The surface covered by this binder is a set of β-strands and adjoining loops on a Ser/Thr protein phosphatase from Pseudomonadota. The strands offer backbone groups for hydrogen bonding, flanked by methionine, leucine and tryptophan side chains, while the loops are more polar.

Target sequence: MIMMHQPPFSSGITCIDAYRCERGERLAEIVARYPAVERIVCGHIHRFMQLRFGGTLMCTAPSTTTAIALQLHPDACDASYIEPPALLLHHWKSDMGLITHWVPIGNFEGPFTFA

Starting design, a 67-residue minibinder: GHKKGRIRIFPLPDDLVILTFVVDPKPDGDPDEDYHPPSPLRNIERLAKRLEKQGLTVIIAPISPNQ

Computed backbone of the complex, before any changes:
Amino acid sequence: MIMMHQPPFSSGITCIDAYRCERGERLAEIVARYPAVERIVCGHIHRFMQLRFGGTLMCTAPSTTTAIALQLHPDACDASYIEPPALLLHHWKSDMGLITHWVPIGNFEGPFTFA
Amino acid sequence: GHKKGRIRIFPLPDDLVILTFVVDPKPDGDPDEDYHPPSPLRNIERLAKRLEKQGLTVIIAPISPNQ
Repeated sequence: MIMMHQPPFSSGITCIDAYRCERGERLAEIVARYPAVERIVCGHIHRFMQLRFGGTLMCTAPSTTTAIALQLHPDACDASYIEPPALLLHHWKSDMGLITHWVPIGNFEGPFTFA
Repeated sequence: GHKKGRIRIFPLPDDLVILTFVVDPKPDGDPDEDYHPPSPLRNIERLAKRLEKQGLTVIIAPISPNQ
């Protein structure tokens, strides 16, 4: 798994795409040479997203505080939203590969057994 | 040059769990956002301890919010 700060792709959220990593195509070519790379995780956006990148799966990590506002039209103003704090849990199992869970952070009721 | 685009590489042994999240740069004392809930770090540490008790190796890997 590779972790980096700035994403190398355009998210479709115009205000945040101005800060994306330059040379994303070069990074994709480099990553494609290493099929053992199971995941790339980026920060910066403060919103969970995922896409194919360089022949692997890339995710952006959620924030513990605020998220970039989900505004997809090109004229959207810069904004943030207070969404539930969360993390990504990446679990490696050699028989199944890398499994990524989106996990909210907080105190929640349960577990409740199914019986 | 400059410190940009830090890259960390995590090898993946069996029973490894990596927790990734963006950290808030709040600790430099900007009080107008004191509306924020209590720090989630205690909840993250409790999750990590529960997973370790299940026999998993846990890495807490916060992602810097700047640059």

The binder's first strand pairs with target Met1 and Met3. Its second runs along target Leu88 to Trp92 and ends at the loop from Ala61 to Thr65, with a helix and a third strand covering nearby surface. All structures and binding outcomes here are computed predictions, not measurements. Each trial alters the best design so far, called the reference, and is compared with it.

## Trial 1: positions 7, 14 and 51

Ile7Val/Asp14Met/Leu51Glu is strongly disfavored by the calculation. In the reference, binder Asp14 hydrogen-bonds to target Ser94, while Ile7 and Leu51 only graze the target. Methionine gives up the polar group, and glutamate puts a charge at a helix position that may support the fold. The variant has no reliable placement on the target, and the blame cannot be divided.

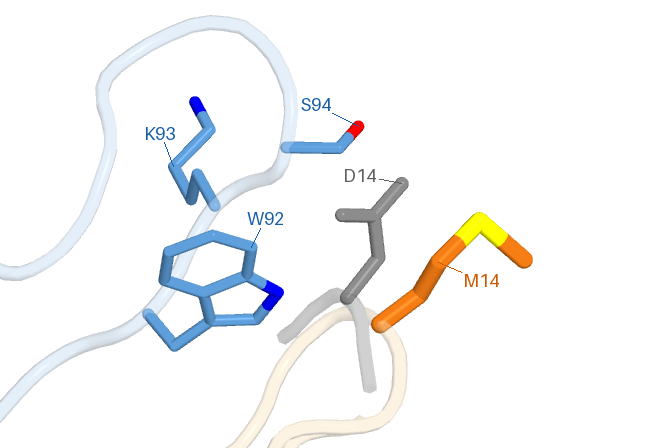
Asp14Met beside target Trp92, Lys93 and Ser94, with the old side chain in gray, the new one in orange and target residues in blue. These views use one predicted model apiece and draw its polar contacts as dashes; the description keeps to bonds found in a majority of the models.

## Trial 2: position 12

The calculation disfavors Leu12Glu. From a binder loop, leucine rests against target Glu38, Trp92 and Leu98. Glutamate keeps the packing and backbone hydrogen bond with Trp92 but loses the other partners. A carboxylate probably suits this partly hydrophobic, partly acidic patch poorly, and new contacts elsewhere do not compensate.

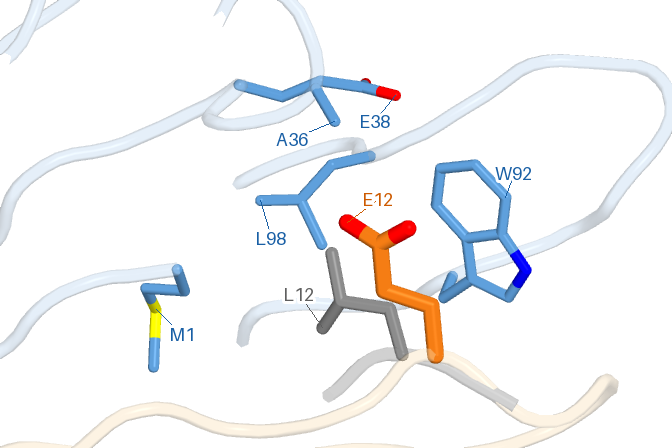
Leu12Glu with target Glu38, Trp92 and Leu98.

## Trial 3: position 13

Pro13Ser is strongly disfavored. The binder's loop proline makes only glancing contact with target Trp92, yet with serine the calculation finds no dependable arrangement of the complex. The contacts do not explain so large an effect.

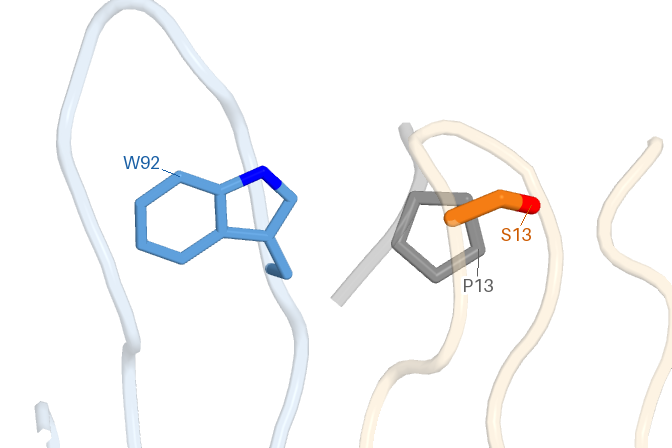
Pro13Ser near target Trp92, with the variant superimposed on the earlier design's pose.

## Trial 4: positions 22, 51 and 56

Together, Val22Ile/Leu51Ala/Leu56Phe are disfavored. At the end of the binder's second strand, Ile22 still meets target Gly43, His46 and Ala61, but loses valine's backbone pairing with Pro62 and Thr64. The extra carbon may crowd this site. However, binder Ala51 also gives up a faint contact with target Leu89, and Phe56 replaces leucine against target His91, so the cause is not isolated.

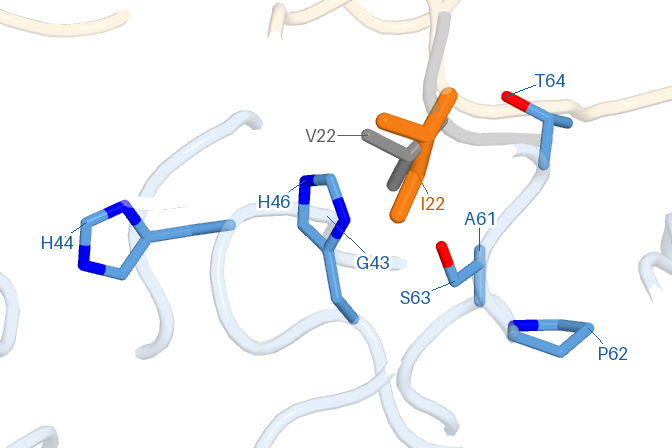
Val22Ile among target Gly43, His46 and Ala61 to Thr64.

## Trial 5: positions 10, 19 and 67

The calculation strongly disfavors Phe10Met/Leu19Tyr/Gln67Ile. In the reference, binder Phe10 covers target Met1 and Met3, binder Leu19 lies against target Leu89, and the terminal Gln67 brushes target His5. The variant cannot be placed with confidence. Reshaping side chains on both paired strands may spoil their fit, though no single change can be blamed.

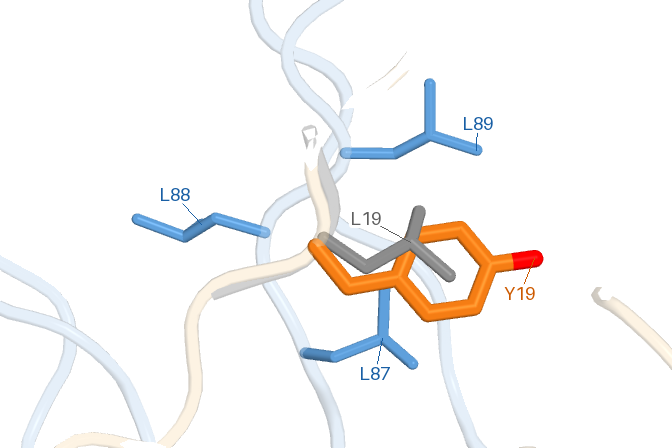
Leu19Tyr beside target Leu87, Leu88 and Leu89.

## Trial 6: position 12

Leu12Thr is disfavored by the calculation. Threonine holds no consistent contact with the target, whereas leucine reaches Glu38, Trp92 and Leu98. Taken with the glutamate result, this suggests that the patch needs a side chain with both reach and nonpolar surface.

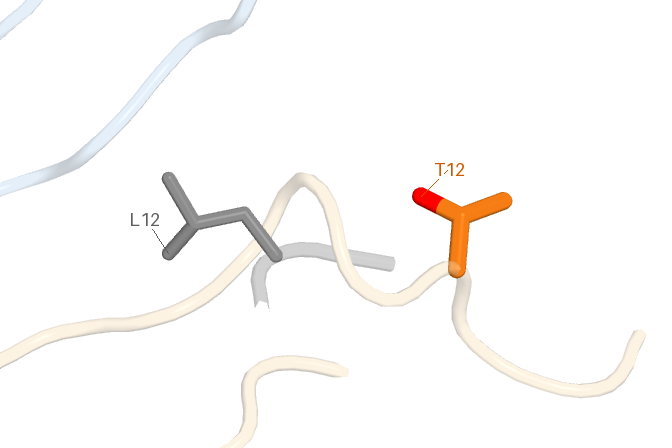
Leu12Thr with the old binder superimposed on the new pose and no target residue near enough to draw.

## Trial 7: position 64

Ser64Leu, in the loop after the binder's third strand, is disfavored. Its hydrogen bond to target His5 uses the backbone and survives the change. Farther away, binder Leu19 gains contact with target Leu87 and binder Leu12 loses target Glu38. Nothing local accounts for the outcome.

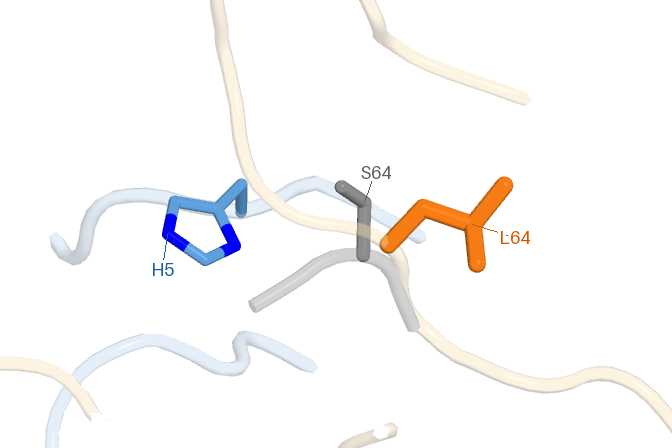
Ser64Leu next to target His5.

## Trial 8: position 8

The calculation disfavors Arg8Gln. Either residue in the binder's first strand pairs with the backbone of target Met3 and lies against that residue. Arginine's length or charge may matter, but the unchanged contacts offer no explanation.

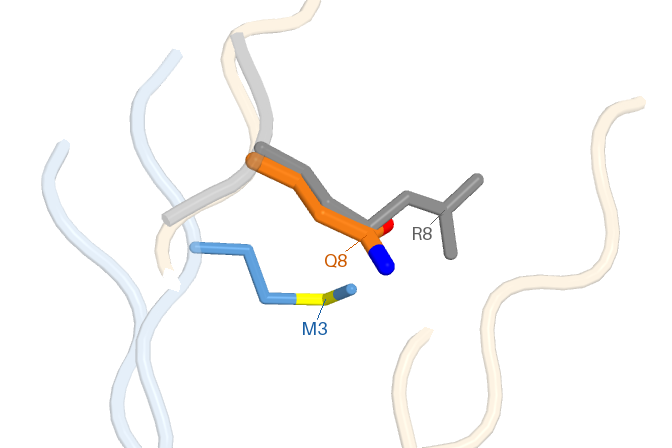
Arg8Gln alongside target Met3.

## Trial 9: position 19

Leu19Trp is heavily disfavored. Leucine on the binder's second strand sits against target Leu89, and with tryptophan no credible bound arrangement emerges. The tyrosine-containing variant of trial 5 behaves alike, which suggests that this site has room for an aliphatic side chain but not a large, rigid ring.

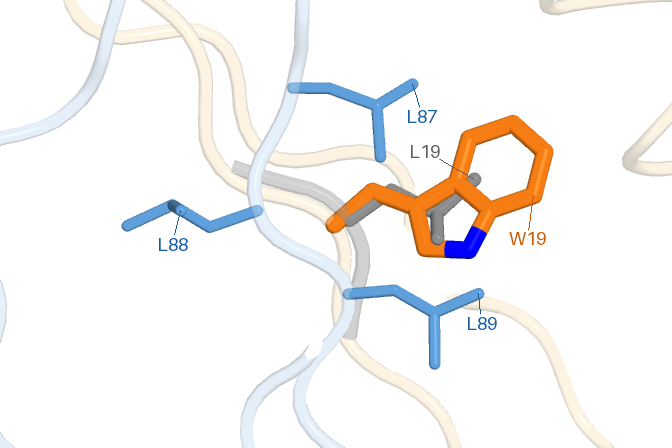
Leu19Trp beside target Leu87, Leu88 and Leu89.

## Trial 10: position 14

Asp14Glu is favored by the calculation and becomes the reference. Glutamate keeps the loop's hydrogen bonds to target Ser94 and also reaches Lys93, lying against it and forming a salt bridge. The additional methylene may place the carboxylate more comfortably, despite the like charge of nearby target Asp95. At target His5, packing by binder Pro65 replaces the hydrogen bond from Ser64.

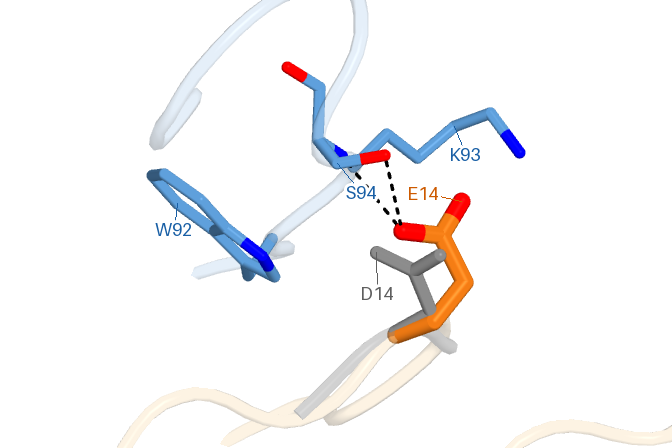
Asp14Glu with target Trp92, Lys93 and Ser94.

## Trial 11: position 22

The calculation favors Val22Ser, which joins Glu14 in the reference. Serine covers less of the target than valine and loses the bonds to Thr64, but it stays against His46 and Ser63, retains backbone pairing with Pro62, and adds a hydrogen bond to the backbone of Ala61. A small hydroxyl-bearing residue plausibly suits a tight site lined with peptide groups. Binder Ile63 also gains contact with target Cys42.

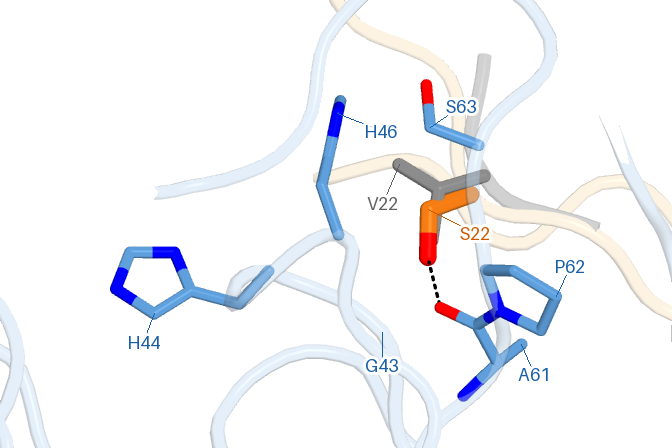
Val22Ser among target Gly43, His46, Ala61, Pro62 and Ser63.

## Trial 12: positions 21, 44 and 47

Phe21Tyr/Ile44Pro/Leu47His is disfavored by a wide margin. Binder Tyr21 keeps phenylalanine's contacts with target Thr64 and Leu87. In the binder's helix, Pro44 loses target Leu87, while His47 settles against target Val103 and Ile105. The distant salt bridges to target Lys93 also disappear. Proline, which lacks an amide hydrogen, may distort the helix, but its effect is not separated from the others.

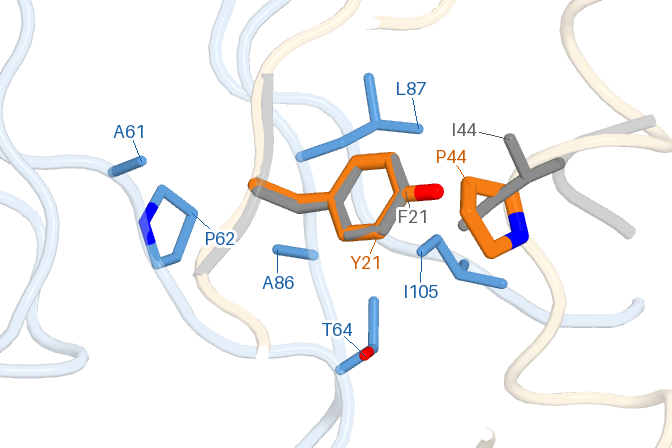
Phe21Tyr and Ile44Pro with target Thr64, Leu87 and Ile105.

## Trial 13: positions 8, 16 and 21

The combination Arg8Leu/Leu16Lys/Phe21Met is disfavored. Binder Leu8 and Met21 retain their predecessors' contacts, but Lys16 loses the backbone pairing with target Trp92. The neighboring binder loop shifts its contacts too: Leu12 no longer hydrogen-bonds to Trp92, and Glu14 loses its salt bridge. Fraying at this end of the second strand is one possible cause.

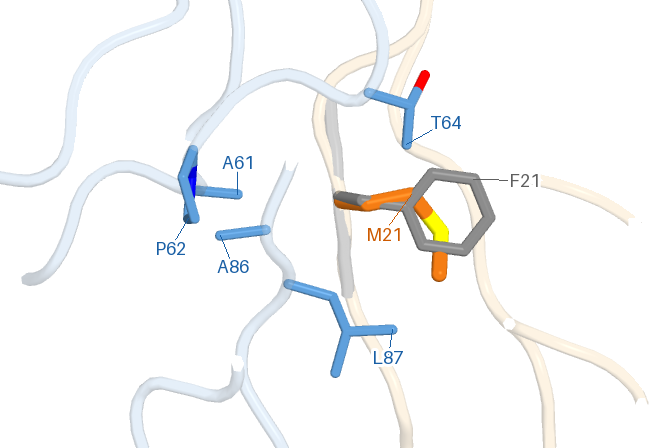
Phe21Met with target Pro62, Thr64 and Leu87.

## Trial 14: position 14

The calculation strongly disfavors Glu14Asp, a return to the starting residue. Aspartate still hydrogen-bonds to target Ser94 but no longer reaches Lys93, and packing is lost at target Ser63, Thr65 and Cys42. As in trial 10, a carboxylate held close to the backbone appears to fit less well than one on a longer arm.

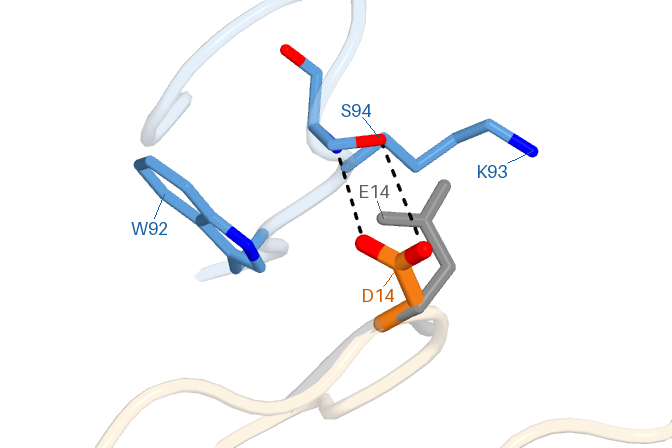
Glu14Asp with target Trp92, Lys93 and Ser94.

## Trial 15: positions 3, 13 and 36

Lys3Arg/Pro13Lys/His36Ile is favored, and all three loop changes pass into the reference. Binder Ile36 lies against target Thr64, where histidine has no lasting contact. Binder residue 3 still has no regular partner, and Lys13, like proline, only skims target Trp92. The added nonpolar contact may help, although credit cannot be assigned. Proline is evidently dispensable at position 13 in this setting.

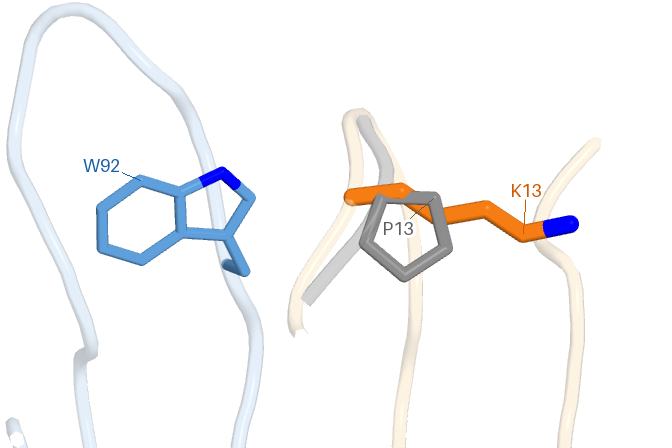
Pro13Lys near target Trp92.

## Trial 16: position 63

Ile63Gln is disfavored by the calculation. On the binder's third strand, isoleucine nestles among target Met3, His5, Val41, Cys42 and Gly43. Glutamine loses His5 but adds hydrogen bonds to the backbones of Met4 and Val41. These probably fail to repay the loss of isoleucine's shape and the cost of removing an amide from water.

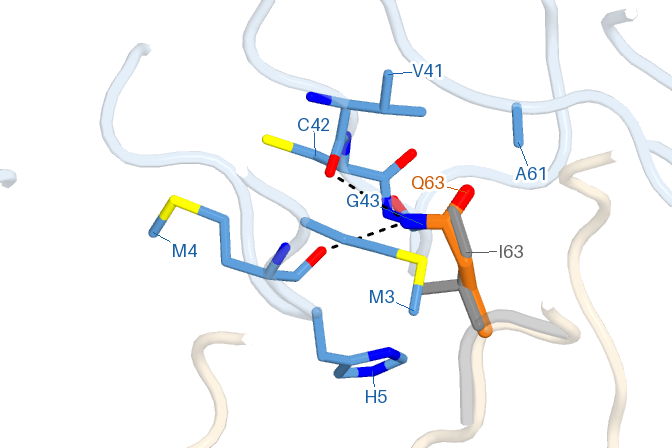
Ile63Gln among target Met3, Met4, His5, Val41, Cys42 and Gly43.

## Trial 17: position 14

Glu14Asn is neither favored nor disfavored, so the reference keeps glutamate. Asparagine retains a hydrogen bond to the backbone of target Ser94 without the salt bridge to Lys93. That bridge therefore seems unnecessary here. Since asparagine is about the size of aspartate, aspartate's drawback may lie in where it holds its charge, although the two are tested in different backgrounds.

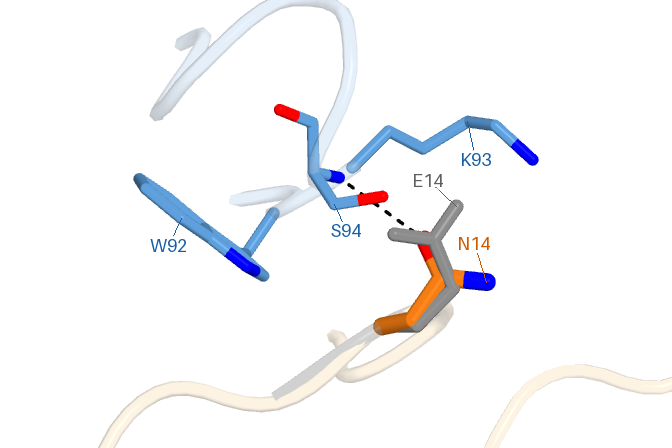
Glu14Asn with target Trp92, Lys93 and Ser94.

## Trial 18: positions 12, 36 and 63

The calculation disfavors Leu12Met/Ile36Ala/Ile63Met. Binder Met12 keeps target Trp92 but trades Glu38 and Leu98 for Met1. Ala36 scarcely reaches target Thr64, and Met63 loses target His5. Each change removes a branched side chain along with some of its packing, which suggests that shape matters as well as hydrophobicity. Their separate costs are unknown.

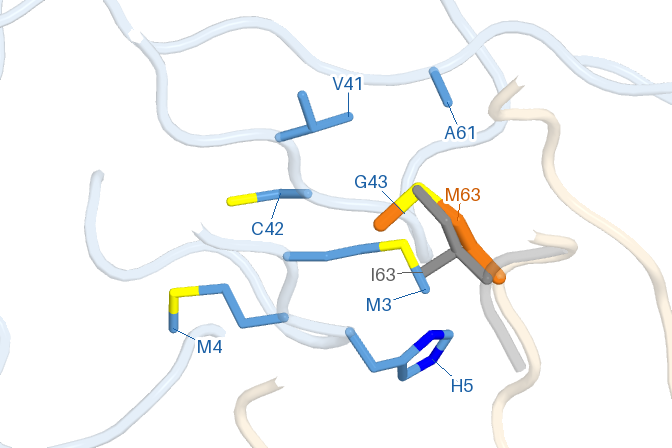
Ile63Met among target Met3, His5, Val41, Cys42 and Gly43.

## Trial 19: positions 7, 8 and 37

Ile7Trp/Arg8Tyr/Pro37Gln is disfavored. Binder Trp7 gains packing against target Met4 and Leu27, and Tyr8 preserves the contacts with target Met3. Gln37 keeps target Thr65 but loses Thr64, while binder Asp24, Ile36 and Pro40 lose contacts with target His46, Thr64 and Pro85, respectively. This loosening may outweigh the gain, and removing Arg8 may also contribute.

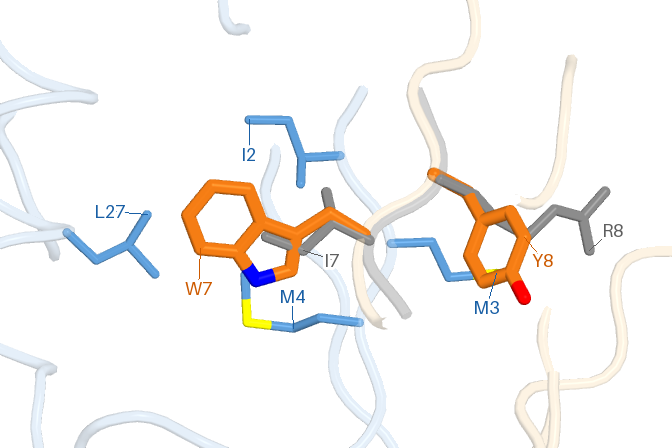
Arg8Tyr and Ile7Trp with target Ile2, Met3, Met4 and Leu27.

## The resulting design and the target's preferences

The best design is the reference from trial 15, carrying Lys3Arg/Pro13Lys/Asp14Glu/Val22Ser/His36Ile. The calculation strongly favors it over the start and predicts its interface with confidence.

Final sequence: GHRKGRIRIFPLKEDLVILTFSVDPKPDGDPDEDYIPPSPLRNIERLAKRLEKQGLTVIIAPISPNQ

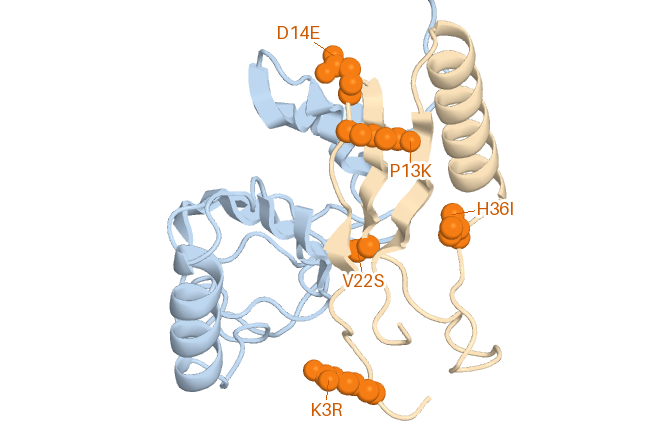
The whole final complex, with the target in pale blue, the binder in pale orange and side chains that differ from the start as orange spheres.

The predictions favor a binder built on backbone pairing. Binder residues 8 and 10 pair with target Met3 and Met1, and residues 15, 16, 18 and 20 pair along target Trp92, His90 and Leu88. Nonpolar side chains at binder positions 10, 17, 18, 19 and 21 cover the adjoining surface. Among the residues tried, the preferred ones are leucine at 12 against target Trp92 and Leu98, leucine at 19 against target Leu87 and Leu89, and isoleucine at 63 between target Met3 and Val41. Isoleucine at 36 adds contact with target Thor64, though its benefit is never isolated.

At the polar sites, the predictions favor a small serine at binder position 22, bonding to the target's loop backbone, and glutamate at 14 beside target Lys93 and Ser94, where asparagine does about as well. They also prefer Arg8 and Ser64 in the binder, for reasons the contacts leave open.

They argue against large aromatic rings at binder position 19, short polar or acidic residues at 12, serine at 13, aspartate at 14 and glutamine at 63. Combined changes that disturb the helix or weaken the strand pairing are also disfavored, even when they bring new contacts elsewhere.